The target is human Mucin-6 (MUC6).

Target sequence: GHCSLEGGSFVTTFDARPYRFHGTCTYILLQSPQLPEDGALMAVYDKSGVSHSETSLVAVVYLSRQDKIVISQDEVVTNNGEAKWLPYKTRNITVFRQTSTHLQMATSFGLELVVQLRPIFQAYVTVGPQFRGQTRGLCGNFNGDTTDDFTTSMGIAEGTASLFVDSWRAGNCPAALERETDPCS

Starting binder sequence: DIREEVKKLLEEARKLIEEAKKAGDLEAVRLLFTAVWTLIEALKTGDPEKISEALLKVSEALIEAAEKLGDPEAVEKLLEAQELLRKALEENNPELIKEAIKLIKEAAELLG

Backbone model:
């Protein structure tokens, strides 16, 4: 399964459902029982450029009981707040520079993250087949059916991206009513 | 009715998630989202065994929050709820599930 986070806050789910949103928050991209220690992959968005409604990805966070790995647009990788030399390894995770413009986080539990640092900070999430039907978050539920990919954190399938995305906020940030509520682009 | 009591607990958990977001507590948000998901999936099955297992996971998430806040009354209620849930699983006794849900709700209210 593949989920992409591309410029202008464009997302394509594991079921290939595209959408766009405008938000400045930390969001849950992916949770699954397949991630050890109740792990979660999160995305941080902030305002971009001069437009008040334009937002872009500024960091990706993997958070578990043991680790808080942050890959940010300033090209720094931290774990639990401490900057790390690449390649960086834990028991199950290796973060390394794939190319001059790309970092990769590889794991033993079937999650792979590729982060494009330049020219635009973007992320590409790949999960193995064991994740089928067992994911939640902005990347959708990976069940082969695009009609319920907009399932909220309370288990409600929505027809619009804005309500769905708003439900996956993990930080103290404005609700959807304080942001543009455009349909998926 | 266990389904109705679980629905009430889910509403309390929703409130706690919002409080954790306001506090900037990513750990609590992560754990609570997982617990809510597990409980919703168990509720769809209608299986008291799966519901009890999900409630044990909810209790674990709340114990971590209660210990962080230093709330020993909430911890005590959650530990008692876990004991009741284990007995409910051993004895196939759904009334113990209802008692456990009540304790979990009370603990959640103390933490919110």
């Amino acid at each position: 399964g593949h989920c992409s986070l591309e410029g202008g806050s464009f997302v394509t789910t594991f079921d290939a459902r595209p959408y766009r949103f405008h938000g400045t928050c930390t969001y849950i991209l992916l949770q699954s029982p397949q991630l050890p220690e109740d792990g979660a992959l999160m995305a941080v968005y902030d305002k971009s450029g001069v437009s008040h409604s334009e937002t872009s990805l500024v960091a990706v966070v993997y958070l578990s009981r043991q680790d808080k790995i942050v890959i940010s647009q300033d090209e720094v990788v931290t774990n639990n707040g401490e900057a790390k030399w690449l390649p960086y390894k834990t028991r199950n995770i290796t973060v390394f520079r794939q190319t001059s413009t790309h970092l990769q986080m590889a794991t033993s539990f079937g999650l792979e993250l590729v982060v494009q640092l330049r020219p635009i900070f973007q992320a590409y999430v790949t999960v193995g087949p064991q994740f089928r039907g067992q994911t939640r978050g902005l990347c959708g539920n990976f069940n082969g059916d695009t009609t319920d990919d907009f399932t909220t954190s309370m288990g409600i399938a929505e027809g619009t991206a804005s309500l769905f995305v708003d439900s996956w906020r993990a930080g103290n940030c404005p609700a959807a009513l304080e942001r543009e509520t455009d349909p998926c682009s | 009715d266990i389904r109705e009591e679980v629905k009430k607990l889910l509403e309390e958990a929703r409130k706690l998630i919002e409080e954790a977001k306001k506090a900037g507590d990513l750990e609590a948000v992560r754990l609570l989202f997982t617990a809510v998901w597990t409980l919703i999936e168990a509720l769809k099955t209608g299986d008291p065994e799966k519901i009890s297992e999900a409630l044990l996971k909810v209790s674990e998430a709340l114990i971590e929050a209660a210990e962080k806040l230093g709330d020993p009354e909430a911890v005590e209620k959650l530990l008692e709820a876990q004991e009741l849930l284990r007995k409910a699983l051993e004895e196939n006794n759904p009334e113990l599930i209802k008692e456990a849900i009540k304790l979990i709700k009370e603990a959640a209210e103390l933490l919110g």

Every structure and binding outcome here comes from prediction, not measurement.

## Variant 1: positions 34 and 40

Problem: Is p.Thr34Glu/p.Ile40Phe worth making in the starting binder?

Solution: Probably not; binding is predicted to fall sharply. Binder Thr34 hydrogen-bonds to target Gln31, whereas Glu34 loses that bond and lies against target Asp38, where the negative charges may repel. Binder Phe40 meets target Met154 as isoleucine does, but binder Trp37 loses contact with target Gln31 and Thr135. Either mutation could contribute, and the starting binder remains the working design.

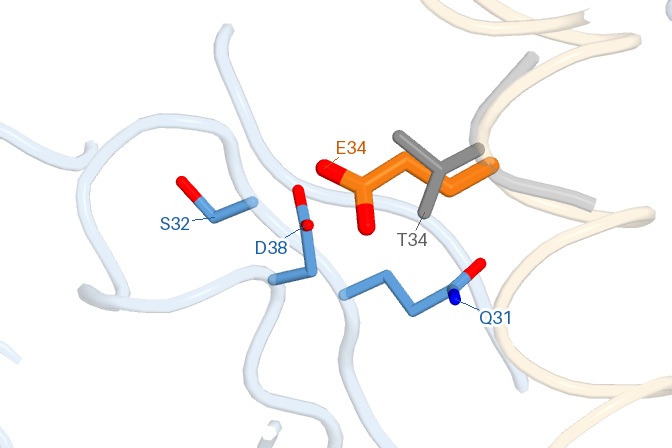
Binder p.Thr34Glu, with the old side chain gray and the new one orange, beside target Gln31, Ser32 and Asp38 in blue. Each close-up shows one of several predicted models, with close polar atoms joined by dashes; the text follows the consensus of the predictions, so the two can differ.

## Variant 2: positions 29 and 34

Problem: Does p.Val29Ile/p.Thr34Glu hold the target as well as the working design?

Solution: Yes, about as well, according to the prediction. Binder Ile29 keeps valine's contact with target Ala170, and binder Glu34 again trades target Gln31 for Asp38. That pairing of like charges therefore need not bring an overall loss. Neither mutation is kept.

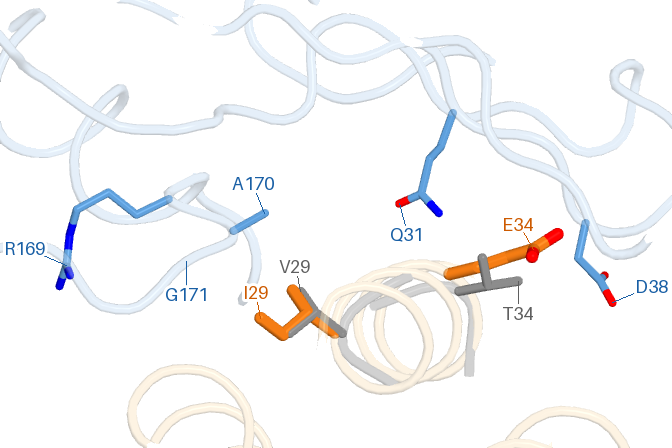
Binder p.Val29Ile/p.Thr34Glu with target Gln31, Asp38 and Arg169 to Gly171.

## Variant 3: positions 34 and 41

Problem: Would p.Thr34Glu/p.Glu41Leu be expected to raise or lower binding?

Solution: Lower it, the prediction says. Binder Glu34 again sits by target Asp38, and binder Trp37 shifts from target Gln31 and Ser32 toward Thr151, Ser153 and Gly155. Binder position 41 has no lasting target contact as either residue, so its share in the loss is unclear. The working design stands.

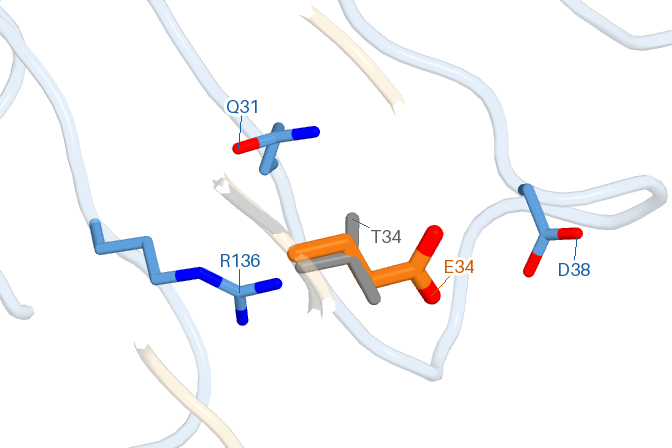
Binder p.Thr34Glu with target Gln31, Asp38 and Arg136.

## Variant 4: positions 10, 27, 34, 36 and 58

Problem: What does p.Leu10Ile/p.Glu27Gln/p.Thr34Gln/p.Val36Phe/p.Val58Leu do to affinity?

Solution: It raises predicted affinity, and this becomes the working design. On the binder's second helix, Gln27 keeps glutamate's contact with target Leu63 and adds a hydrogen bond to the backbone of target Ser64. Binder Gln34 gives up threonine's bond to target Gln31 and rests against target Asp38, where a neutral amide plausibly fits better than an acid.

Binder Phe36 meets target Met154 as valine does. Binder position 10 still only grazes that methionine, and position 58 still has no stable target contact. No single mutation can take the credit.

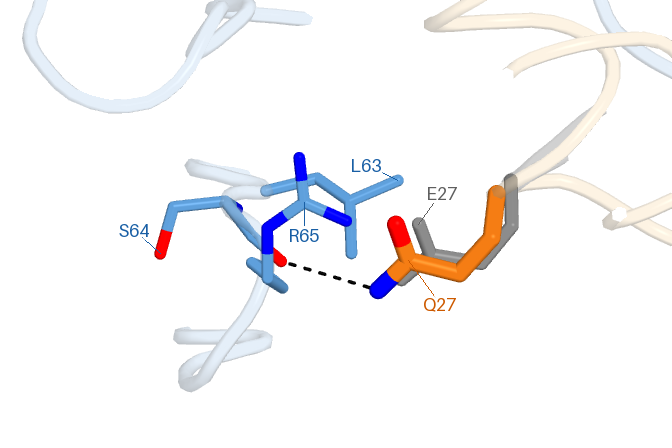
Binder p.Glu27Gln with target Leu63, Ser64 and Arg65.

## Variant 5: positions 14 and 36

Problem: Is p.Arg14Met/p.Phe36Val worth it?

Solution: Not for binding; little change is expected. On the binder's first helix, Met14 lies against target Met154 just as arginine does, suggesting that this contact needs no charge. The smaller binder Val36 leaves that methionine and only brushes target Ser153, while binder Ile10 settles against target Met154. Neither mutation is kept.

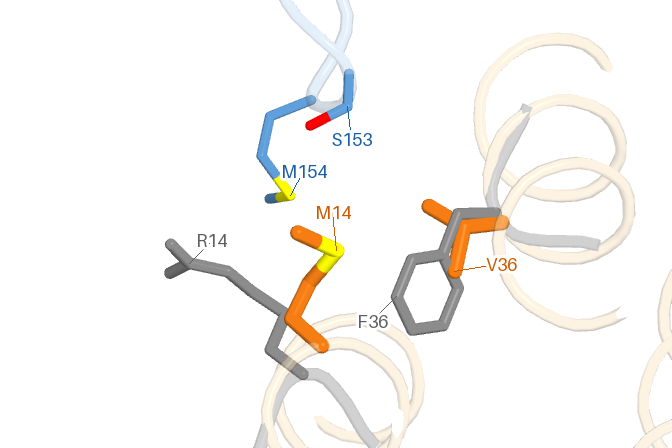
Binder p.Arg14Met/p.Phe36Val with target Ser153 and Met154.

## Variant 6: positions 27 and 36

Problem: Does p.Gln27Thr/p.Phe36Val hold the target as well as the working design?

Solution: Yes, modelled binding is about the same. The shorter binder Thr27 hardly reaches target Leu63 and loses the bond to target Ser64, so that bond looks dispensable. Binder Val36 keeps the contact with target Met154. The working design is unchanged.

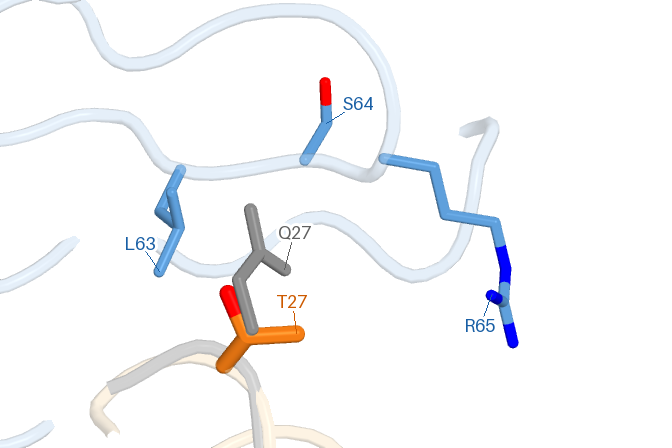
Binder p.Gln27Thr with target Leu63, Ser64 and Arg65.

## Variant 7: positions 18 and 36

Problem: Would p.Glu18Leu/p.Phe36Val raise or lower binding?

Solution: Neither; predicted binding stays about level. Binder position 18 makes no persistent target contact before or after, and binder Val36 again covers target Met154. The aromatic ring seems to add little there. This variant is set aside.

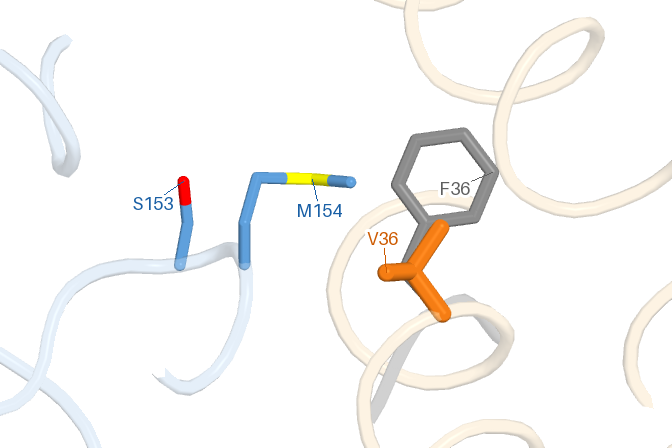
Binder p.Phe36Val with target Ser153 and Met154.

## Variant 8: positions 21 and 26

Problem: What does p.Lys21Phe/p.Leu26Tyr do to affinity?

Solution: It lowers predicted affinity greatly. In the working design, binder Lys21 hydrogen-bonds to the backbone of target Arg169 and lies along that loop, while binder Leu26 nestles against target Met42 and Ala170. The variant cannot be placed reliably on the target, so its contacts are unknown. Phenylalanine cannot make lysine's side-chain bond, and either ring might crowd the site, but these explanations are inferences. Both mutations are dropped.

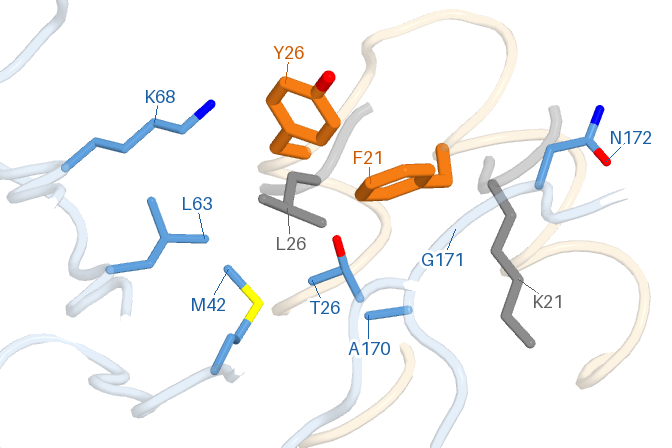
Binder p.Lys21Phe/p.Leu26Tyr with target Thr26, Met42, Leu63, Lys68 and Ala170 to Asn172.

## Variant 9: positions 27 and 36

Problem: Is p.Gln27Asn/p.Phe36Val worth making?

Solution: Probably, yes. A slight gain in binding is predicted, and this becomes the working design. Binder Asn27 stays on target Leu63 but loses the bond to target Ser64, and binder Val36 stays on target Met154. Binder Leu31 replaces Gln34 against target Asp38. These contacts do not readily explain the gain.

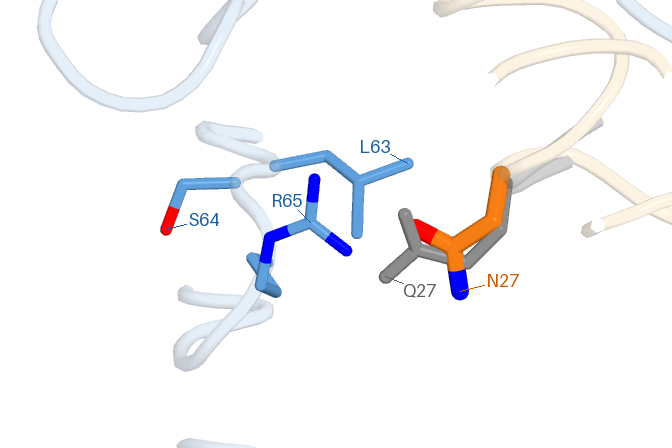
Binder p.Gln27Asn with target Leu63, Ser64 and Arg65.

## Variant 10: position 27

Problem: Does p.Asn27Asp hold the target as well as the working design?

Solution: Yes, it is predicted to do about as well. Binder Asp27 is nearly the same shape as asparagine and keeps the contact with target Leu63, so a negative charge appears tolerable here. The working design retains Asn27.

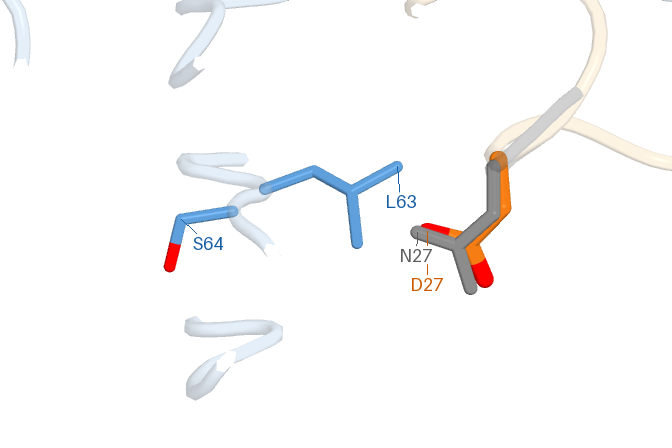
Binder p.Asn27Asp with target Leu63 and Ser64.

## Variant 11: positions 26 and 27

Problem: Would p.Leu26Ile/p.Asn27Gln raise or lower binding?

Solution: It is expected to lower it slightly. Binder Ile26 keeps target Met42 but exchanges target Ala170 for Leu63, while binder Gln27 regains the bond to target Ser64. Isoleucine branches closer to the backbone and may fit less well, though giving up asparagine could also account for the dip. Neither mutation is kept.

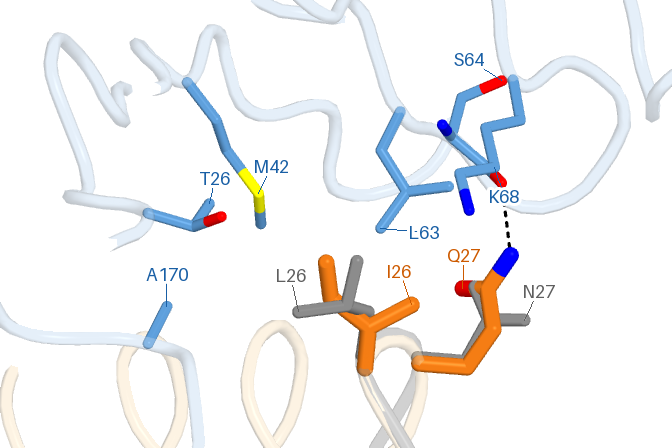
Binder p.Leu26Ile/p.Asn27Gln with target residues including Met42, Leu63, Ser64 and Ala170.

## Variant 12: positions 13, 21, 27 and 77

Problem: What does p.Ala13Ser/p.Lys21Arg/p.Asn27Gln/p.Lys77Leu do to affinity?

Solution: It raises predicted affinity, and all four mutations enter the working design. Binder Arg21 keeps lysine's bond to the backbone of target Arg169 and adds one to that of target Ser167, while leaving target Ala170. Arginine's broad, hydrogen-donating tip is well suited to bridging backbone oxygens.

Target Arg169 also gains a salt bridge with binder Glu18, which may offset the like charge of binder Arg21, and a contact with binder Phe33. Binder Gln27 restores the bond to target Ser64, while binder positions 13 and 77 have no regular target contact either way. Arginine is a plausible source of the gain, but it is not tested alone.

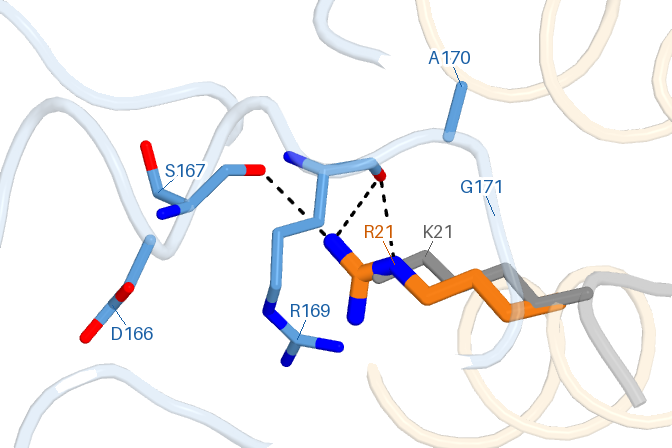
Binder p.Lys21Arg with target Asp166, Ser167 and Arg169 to Gly171.

## Variant 13: positions 21, 38 and 77

Problem: Is p.Arg21Lys/p.Thr38Met/p.Leu77Lys worth it?

Solution: Probably not; binding is predicted to slip slightly. Binder Lys21 loses the bond to target Ser167, and target Arg169 parts from binder Glu18 and Phe33. Binder positions 38 and 77 make no lasting target contact before or after. This fits a role for arginine, although the accompanying mutations could matter too. The working design stands.

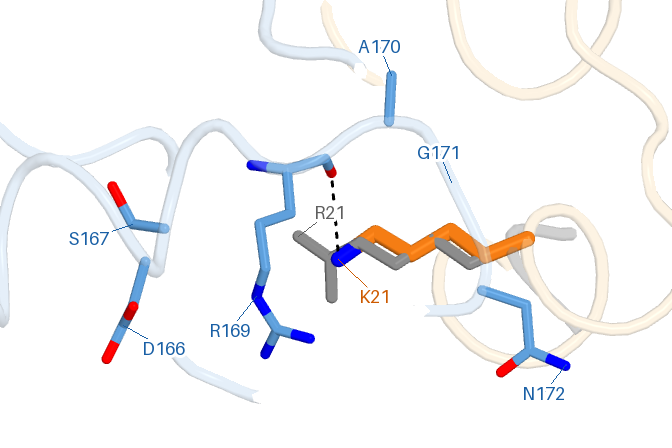
Binder p.Arg21Lys with target Asp166, Ser167 and Arg169 to Asn172.

## Variant 14: position 29

Problem: Does p.Val29Ile hold the target as well as the working design?

Solution: Yes, computed binding is much the same. Binder Ile29 touches target Ala170 as valine does, so the extra carbon seems to fit without adding much. The working design keeps Val29.

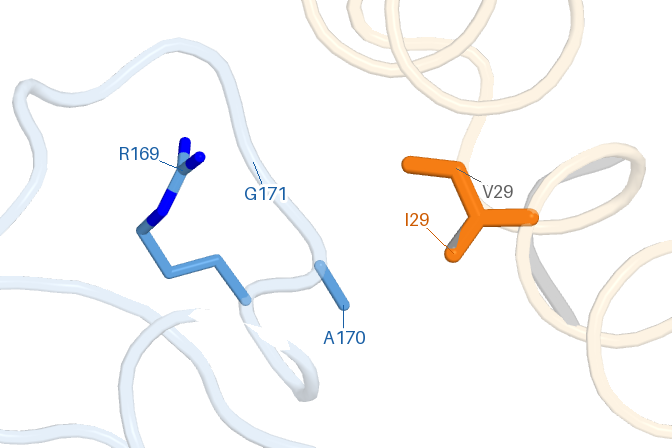
Binder p.Val29Ile with target Arg169, Ala170 and Gly171.

## Variant 15: position 30

Problem: Would p.Arg30Tyr raise or lower binding?

Solution: Lower it, by the prediction. Binder Arg30 hydrogen-bonds to the backbone of target Glu37 and Asp38 and lies across target Gly39, Ala40, Leu63 and Ser64. Tyrosine keeps the bond to target Asp38 and picks up target Met42, but loses target Glu37, Gly39 and Ser64. The salt bridge from binder Glu18 to target Arg169 also disappears. A rigid ring probably follows this loop less well than a long, flexible hydrogen-bond donor, and the binder keeps Arg30.

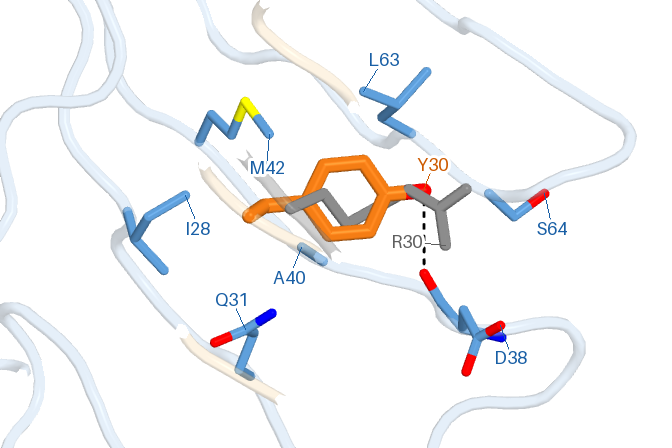
Binder p.Arg30Tyr with target residues including Gln31, Asp38, Ala40, Met42, Leu63 and Ser64.

## The resulting design

Variant 12 is the best overall, with far better predicted binding than the start. It carries p.Leu10Ile/p.Ala13Ser/p.Lys21Arg/p.Glu27Gln/p.Thr34Gln/p.Val58Leu/p.Lys77Leu.

Final binder sequence: DIREEVKKLIEESRKLIEEARKAGDLQAVRLLFQAVWTLIEALKTGDPEKISEALLKLSEALIEAAEKLGDPEAVELLLEAQELLRKALEENNPELIKEAIKLIKEAAELLG

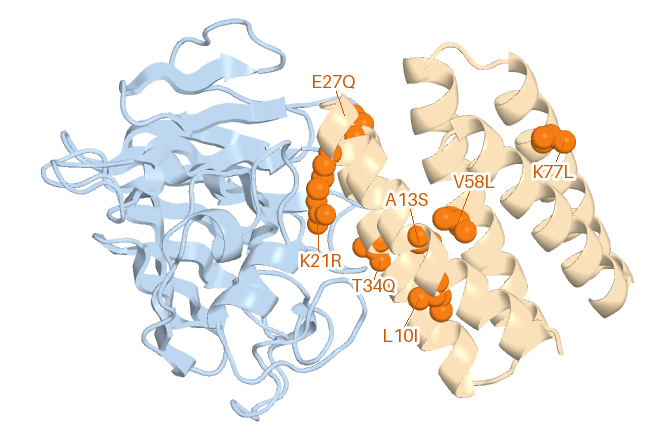
The final complex, with the target pale blue, the binder pale orange and side chains that differ from the start as orange spheres.

## What Mucin-6 wants from a binder

The predictions favor long hydrogen-bond donors facing the backbone of the target's loops. Binder Arg30 serves target Glu37 and Asp38, and binder Arg21, on less direct evidence, serves target Ser167 and Arg169, with binder Glu18 pairing with the latter's charge.

They also favor keeping a nonpolar face on the binder's second helix. Leu26 covers target Met42 and Ala170, and valine or isoleucine suits position 29. Binder Val36 and Ile40 meet target Met154. Binder Phe33 lies on target Ile28 and Trp168, and binder Trp37 spans the target loops around Ser32 and Thr135, though neither aromatic is varied. Binder position 27 accepts several polar residues, and neutral glutamine appears a safer neighbor for target Asp38 than glutamate at binder position 34.

On the binder, the predictions argue against tyrosine at 30, aromatic rings at 21 and 26 together, and glutamate at 34, especially alongside Phe40 or Leu41.